The target is a DUF427 domain-containing protein from Flavobacteriaceae: MKYRASWNGEILAESSEIKEIEGNKYFPQNSLNKQFFKETETHTTCSWKGKASYFNIDVAGKTNKMAAWYYPNPTPLAKEIKDYVAFWKGVEITEEG

The starting binder is a nanobody (VHH): QVQLQESGGGLVAAGGSLRLSCAASGNSISKYNVGWYRQAPGKERELVASILTDGKAFYADSVKGRFTISRDNAKNTVYLAMASLKPEDTAVYYCAAEKSLPPPAYRPGEEQYVYWGQGTQVTVSS

Modelled complex:
Amino acid sequence: MKYRASWNGEILAESSEIKEIEGNKYFPQNSLNKQFFKETETHTTCSWKGKASYFNIDVAGKTNKMAAWYYPNPTPLAKEIKDYVAFWKGVEITEEG
Amino acid sequence: QVQLQESGGGLVAAGGSLRLSCAASGNSISKYNVGWYRQAPGKERELVASILTDGKAFYADSVKGRFTISRDNAKNTVYLAMASLKPEDTAVYYCAAEKSLPPPAYRPGEEQYVYWGQGTQVTVSS
Repeated sequence: MKYRASWNGEILAESSEIKEIEGNKYFPQNSLNKQFFKETETHTTCSWKGKASYFNIDVAGKTNKMAAWYYPNPTPLAKEIKDYVAFWKGVEITEEG
Repeated sequence: QVQLQESGGGLVAAGGSLRLSCAASGNSISKYNVGWYRQAPGKERELVASILTDGKAFYADSVKGRFTISRDNAKNTVYLAMASLKPEDTAVYYCAAEKSLPPPAYRPGEEQYVYWGQGTQVTVSS
């Protein structure tokens, strides 16, 4: 029931408080190893979730651009995932324990 | 592209029921998350219900327990069943379709569009 997000040999997030929406595992902000996360100016919009913001993931001098996203101001329908962070672009999600 | 046409609106007494239909053509509705929106005169359009491609449904608090969204991919149609209608539900109702792609779903050569129906009027008399 605990999940871990990993990339380039480092743990990006680990939590048992996951939300799963559309096949993506969303991690709470307080579970992030924030040193690896860099804000971007990139946004996309989903009609039912709202406007997504993105992080670049920087690990050991390598950058995975836009590899994480979250909804700081979701629509009311998606309020349960407000500020939760999901991953793509080769970030490995594993079940621990 | 997908084209959407709503039907099933009309005049109904408070406490009554209606079922709206959102019929799709030009592409399969199964590829899309579908939302029902409403807009009353002088108000902003609001999302009241959404159904995902996997069938999960989400509702605004103002309609939860009274409205039910469902999909029938074989008929290429999404429905909004409305019960216990109130005068404040009076609005033009629109369905809208958006591809079920997680962010970032937008890649070079991919289009992220919301496709809208024309709207159907629902009027709830007191």

The site combines strands and loops of the target. At the start, the nanobody's CDR1, CDR2 and framework gather around the target's loop residue Trp48, while CDR3 reaches Cys46, Ser47, Tyr54 and Trp69. Numbering runs sequentially along each chain, with no antibody scheme. All structures and binding outcomes here are computed, not measured. Each mutant is built on and compared with the best design so far, the incumbent.

## Leu52Tyr

The binder's Leu52, in CDR2, rests against target Trp48. With tyrosine here, the mutant scores far below the starting design. It has no reliable modelled pose, so its contacts are unknown, but a long, rigid phenol may not fit where the leucine does.

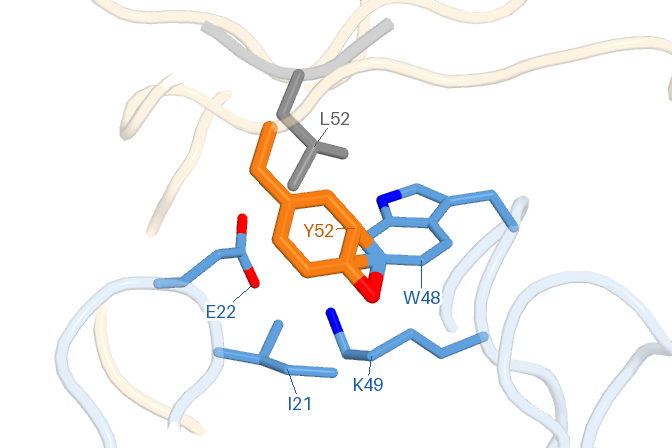
Leu52Tyr near target Ile21, Glu22, Trp48 and Lys49, with the old side chain gray, the new one orange and target residues blue. The close-ups each come from a single predicted structure, whose polar contacts are dashed; some don't hold up in repeat predictions, and the text doesn't count them.

## Lys56Gln + Ala57Gly + Phe58Leu + Ala105Met

In CDR2, Lys56 grazes target Glu20, and Phe58 lies against target Ile21, Trp48 and Leu77. Neither Ala57 nor CDR3's Ala105 makes a steady contact. The combination underperforms in silico and yields no dependable pose. Losing the ring at position 58 could weaken a hydrophobic cluster, though any of the mutations might be responsible.

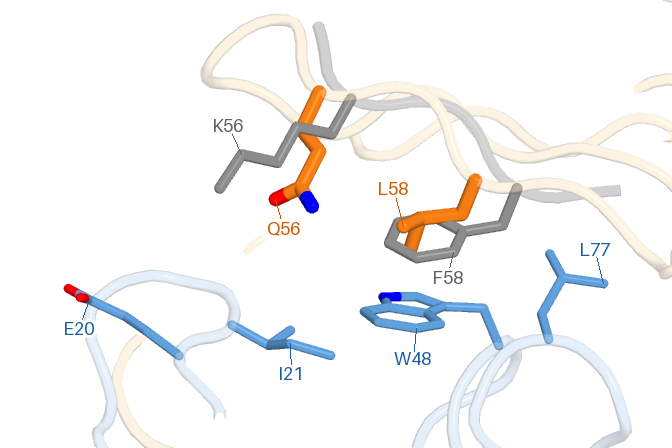
Phe58Leu and Lys56Gln with target Glu20, Ile21, Trp48 and Leu77.

## Leu52Phe

Binder Leu52, the neighbor of target Trp48, now becomes phenylalanine. This is computed to be strongly unfavorable, and the complex cannot be modelled with confidence. Since phenylalanine and tyrosine fare alike, the trouble is probably the ring's bulk and shape rather than tyrosine's hydroxyl.

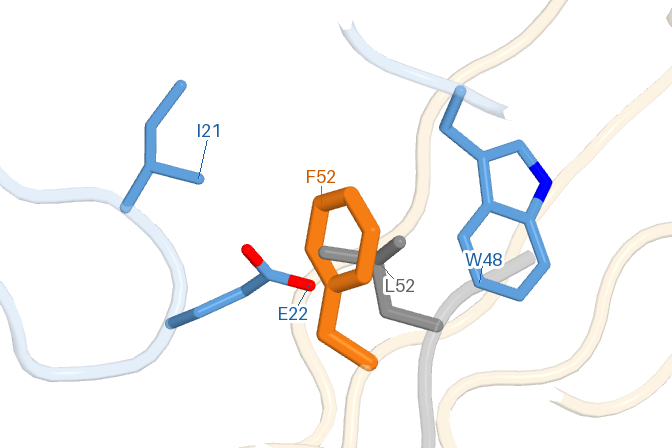
Leu52Phe beside target Ile21, Glu22 and Trp48.

## Asn33Arg

Asn33, in CDR1, hydrogen-bonds to target Glu22 and touches target Trp48. The arginine mutant scores below the incumbent, with no trustworthy pose. Arginine can pair with glutamate, but it may be too long for a spot where a short amide already reaches its partner.

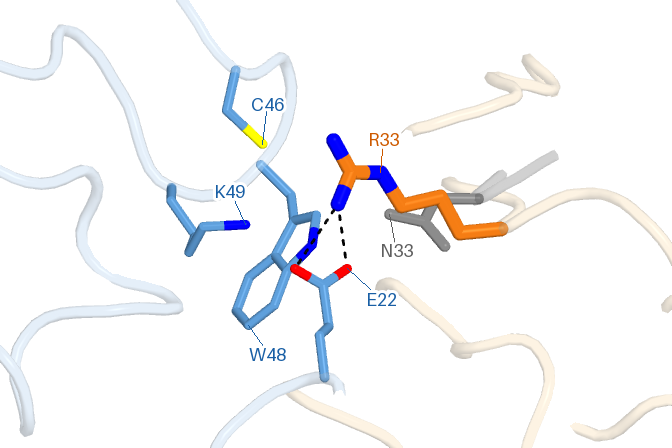
Asn33Arg among target Glu22, Cys46, Trp48 and Lys49.

## Pro103Phe

CDR3's Pro103 sits against the target's Tyr54 and Trp69. Phenylalanine leaves the score about level. The new ring meets target Trp88 instead, and the backbone of binder Pro102 gains a hydrogen bond to target Asn24. The loop seems to trade one set of contacts for another of similar worth.

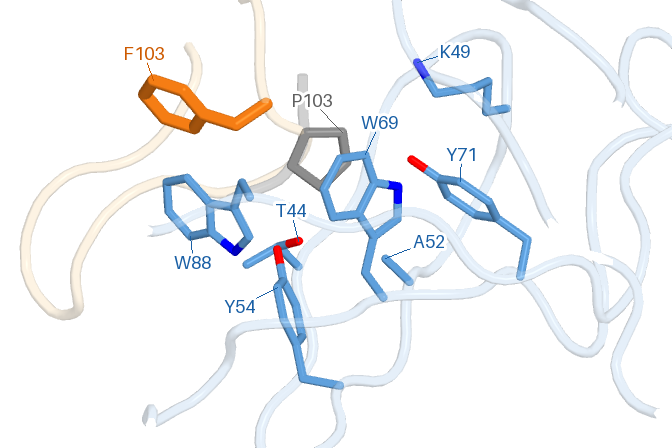
Pro103Phe with target Thr44, Lys49, Ala52, Tyr54, Trp69, Tyr71 and Trp88.

## Pro103Gly

Here the same proline, with its contacts to target Tyr54 and Trp69, gives way to glycine. The mutant outperforms the starting design in silico and becomes the incumbent. Gly103 only brushes target Asn24, Trp69 and Trp88, but binder Pro108 gains contacts with target Tyr54 and Met66. Glycine allows backbone angles that other residues resist, which may let the rest of CDR3 settle more closely.

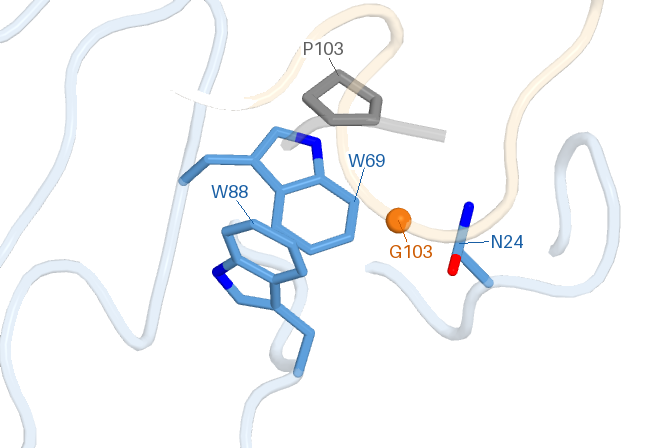
Pro103Gly near target Asn24, Trp69 and Trp88, with the old binder laid onto the new pose.

## Leu52Phe + Gly103Gln + Ala105Asn + Pro108Phe

In the incumbent, Leu52 contacts target Glu22 and Trp48, Gly103 skims target Asn24, Trp69 and Trp88, and Ala105 touches target Cys46. Pro108 nestles among target Thr42, Thr44, Tyr54, Met66 and Trp88. Replacing them all scores far below the incumbent and leaves the pose unresolved. Leu52Phe was very costly on its own and could explain this, so little can be concluded about the CDR3 mutations.

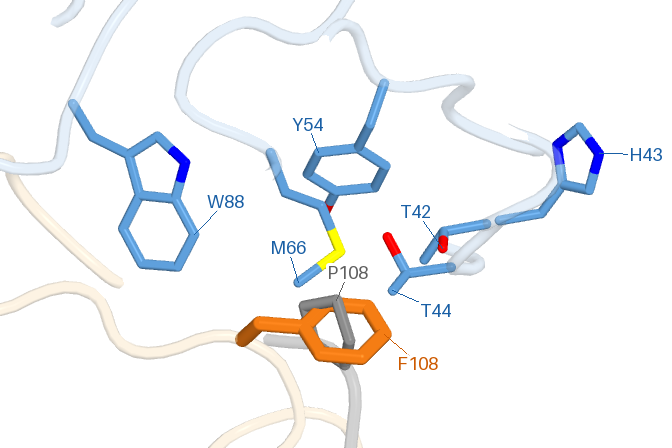
Pro108Phe amid target Thr42, His43, Thr44, Tyr54, Met66 and Trp88.

## Ser50Phe

Ser50 is another CDR2 residue lying against target Trp48. Phenylalanine here is computed to be roughly neutral. It keeps that contact, and binder Tyr106 picks up target Thr45 and Cys46. However, binder Glu98 loses its packing against target Ser47 and its hydrogen bond to that residue's backbone, and binder Lys64 comes near the like charge of target Lys79. Gains and losses appear to cancel.

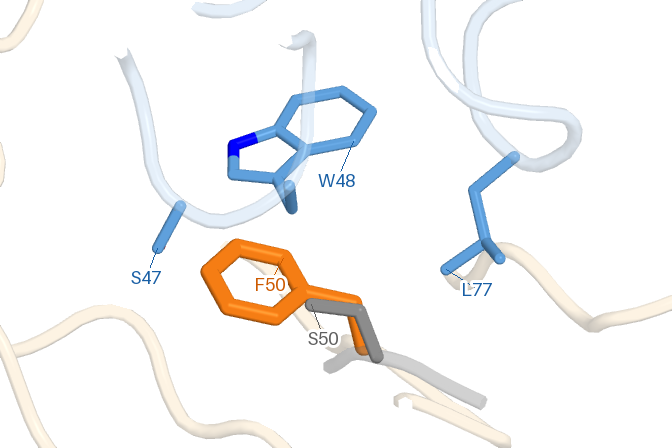
Ser50Phe with target Ser47, Trp48 and Leu77.

## Val114Asn

Val114, late in CDR3, makes only glancing contact with target Ser47. With asparagine, the design underperforms in silico. Asn114 has no steady target partner, while binder Tyr106 gains a contact with target Cys46. These small shifts do not explain the decline; valine may help support the loop itself.

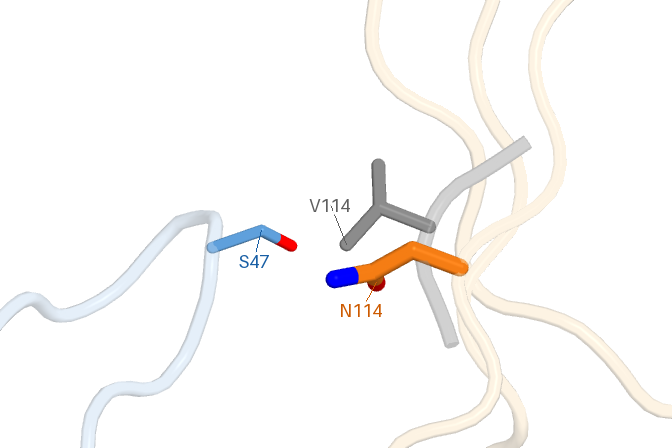
Val114Asn next to target Ser47.

## Ser50His + Tyr59Leu + Arg107Lys + Gln112Met

The binder's Ser50 touches target Trp48, and Tyr59 lightly meets target Leu77. In CDR3, Arg107 leans on target Trp88, and Gln112 hydrogen-bonds to the backbone of target Thr45. The mutant scores about even with the incumbent.

His50 keeps the contact with target Trp48 and adds a hydrogen bond to it, and Leu59 is as marginal as the tyrosine was. Lys107 loses hold of the target, and Met112 merely grazes target Thr45. As with Ser50Phe, binder Glu98 loses part of its grip on target Ser47, hinting that a ring at position 50 shifts this loop. The new bond may offset the losses.

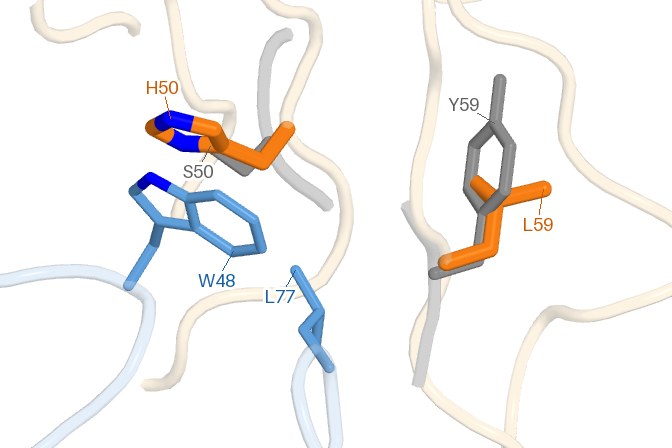
Ser50His and Tyr59Leu with target Trp48 and Leu77.

## Glu110Thr

CDR3's Glu110 has no steady contact with the target. Changing it to threonine is computed to be unfavorable. Thr110 also stays clear, yet binder Arg107 comes away from target Trp88, and binder Pro108 from target Tyr54. The glutamate may help hold the loop in a shape that presents these neighbors.

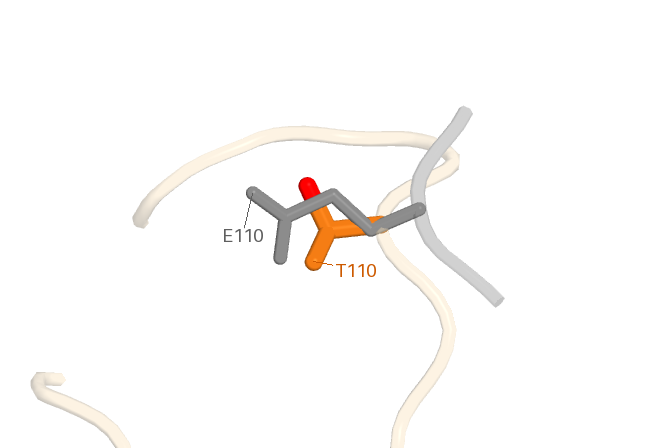
Glu110Thr, with no target residue close enough to be drawn.

## Lys56Leu

Binder Lys56 sits at the edge of the interface, just reaching target Glu20. The leucine mutant scores below the incumbent. Leu56 finds no lasting partner, and binder Phe58 loses contact with target Ile21. A positive charge near the target's Glu20 may be useful even without a close salt bridge, which would also fit the earlier mutant containing Lys56Gln.

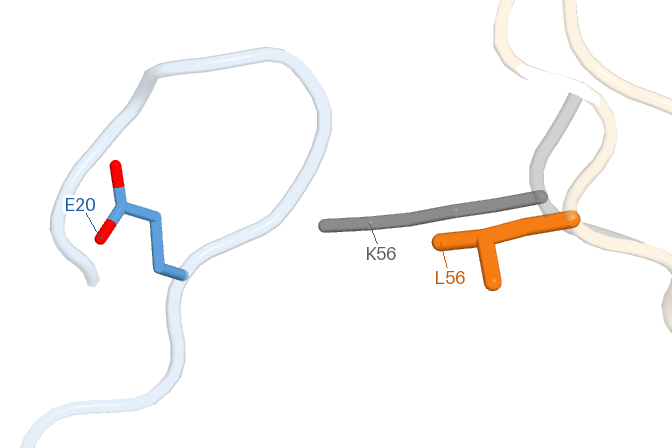
Lys56Leu near target Glu20.

## Lys31Ile + Ser50Asn + Phe58Tyr + Tyr106Thr

CDR1's Lys31 makes no steady target contact. Ser50 touches target Trp48, Phe58 spans target Ile21, Trp48 and Leu77, and the backbone of Tyr106 hydrogen-bonds to target Tyr54. Together, the mutations outperform the incumbent in silico, and all are carried forward.

Ile31 stays off the target, Asn50 remains against target Trp48, and Tyr58 keeps target Trp48 and Leu77 but not Ile21. Thr106 retains the backbone bond to target Tyr54, adds one to target Thr44, packs against that threonine and hydrogen-bonds to the backbone of target Thr45. A smaller residue may let CDR3 approach this strand more closely, but no single mutation can be given the credit.

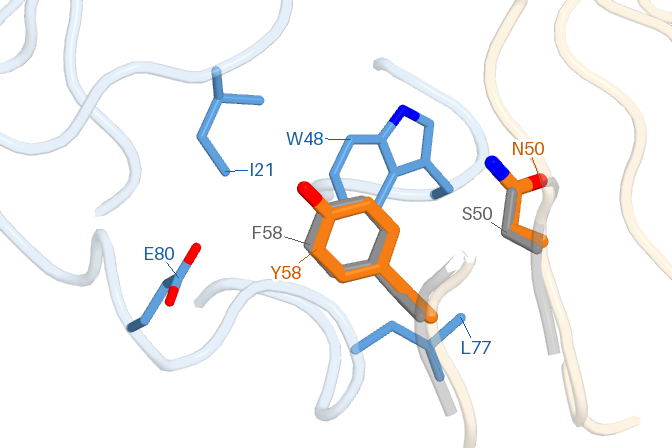
Phe58Tyr and Ser50Asn with target Ile21, Trp48, Leu77 and Glu80.

## Ala105Lys

The methyl group of binder Ala105 touches target Cys46. Lysine at this position underperforms in silico. It still reaches that cysteine, but binder Gln112 loses both its packing and its hydrogen bond with target Thr45. The long, charged side chain may nudge CDR3 out of place, and the nearby target Lys49 could repel it.

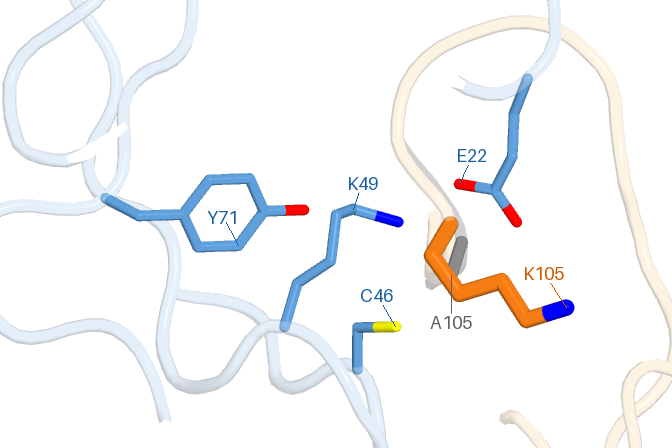
Ala105Lys among target Glu22, Cys46, Lys49 and Tyr71.

## Asn50Trp + Tyr59Val + Pro104Trp + Val114Ser

Binder Asn50 contacts target Trp48, and Pro104 lies against the target's aromatic Tyr54, Trp69 and Trp88. Tyr59 and Val114 only skim target Leu77 and Ser47, respectively. This set is computed to be highly unfavorable, and no credible pose emerges. Tryptophan could crowd the space that Pro104 fills, or exceed what position 50 tolerates, and a polar residue at 114 has already scored lower. These effects cannot be separated.

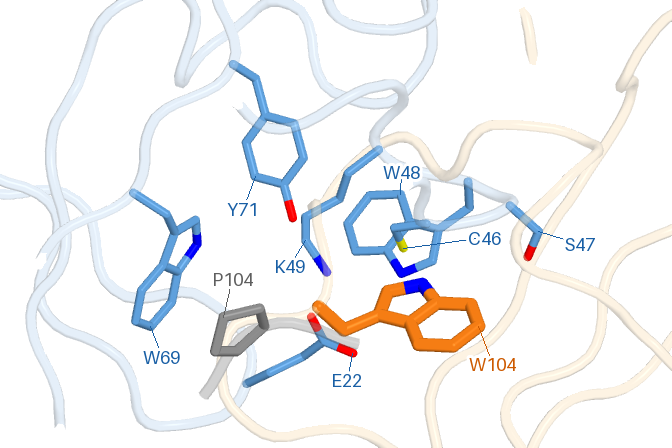
Pro104Trp with target Glu22, Cys46, Ser47, Trp48, Lys49, Trp69 and Tyr71, the mutant laid onto the earlier design's pose.

## Thr106Val

Binder Thr106 bonds through its backbone to target Thr44 and Tyr54, lies against Thr44, and hydrogen-bonds to the backbone of target Thr45. Valine, nearly the same shape with a methyl for the hydroxyl, scores above the incumbent and is kept.

Val106 preserves the bonds to target Thr44 and Tyr54 and packs along target Thr44, Thr45 and Cys46. Binder Ser100 gains a hydrogen bond to target Glu22, and the Gly103 backbone gains one to target Asn24. Meanwhile, binder Ala105 lets go of target Cys46, and binder Gln112 of target Thr45. Compact nonpolar packing seems to be worth more here than the hydroxyl.

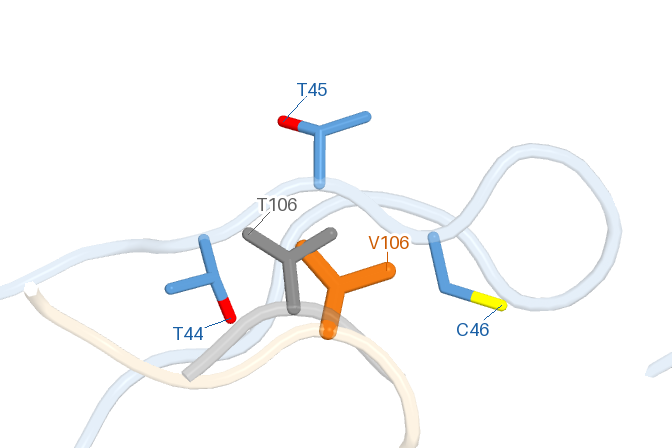
Thr106Val against target Thr44, Thr45 and Cys46.

## What the target wants

The best design carries Lys31Ile + Ser50Asn + Phe58Tyr + Pro103Gly + Tyr106Val. It scores far above the start, and its predicted interface is confident.

Its sequence is: QVQLQESGGGLVAAGGSLRLSCAASGNSISIYNVGWYRQAPGKERELVANILTDGKAYYADSVKGRFTISRDNAKNTVYLAMASLKPEDTAVYYCAAEKSLPGPAVRPGEEQYVYWGQGTQVTVSS

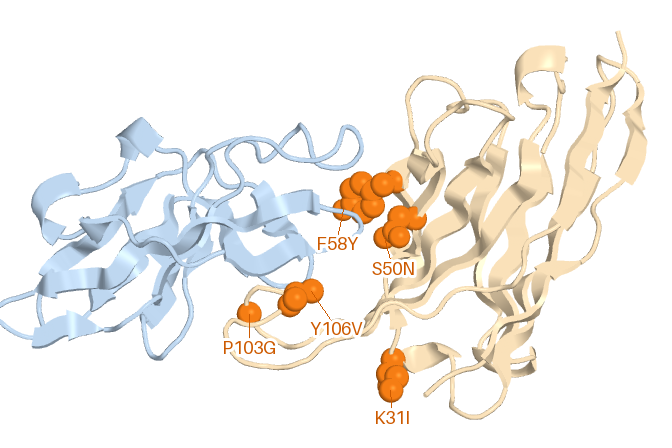
The final complex, with the target pale blue, the binder pale orange and side chains that differ from the start as orange spheres.

The predictions favor a close-fitting cradle for target Trp48, formed by binder Leu47, Asn50, Leu52 and Tyr58. Position 52 does best as leucine, 58 is aromatic in every well-scoring design, and 50 accepts varied side chains. Around this cradle, binder Asn33 and Ser100 hydrogen-bond to target Glu22, binder Glu98 to target Ser47, and binder Asp61 forms a salt bridge with target Lys79.

In CDR3, the predictions favor glycine at 103 and a compact, branched, nonpolar residue at 106, whose backbone bonds to target Thr44 and Tyr54. Binder Pro104, Arg107 and Pro108 cover the target's aromatic patch of Tyr54, Trp69 and Trp88, though none was mutated alone.

The computed results argue against aromatic rings at binder position 52, arginine at 33 and lysine at 105. They also favor keeping binder Lys56, Glu110 and Val114, which hardly meet the target, if at all, yet each lower the score when replaced.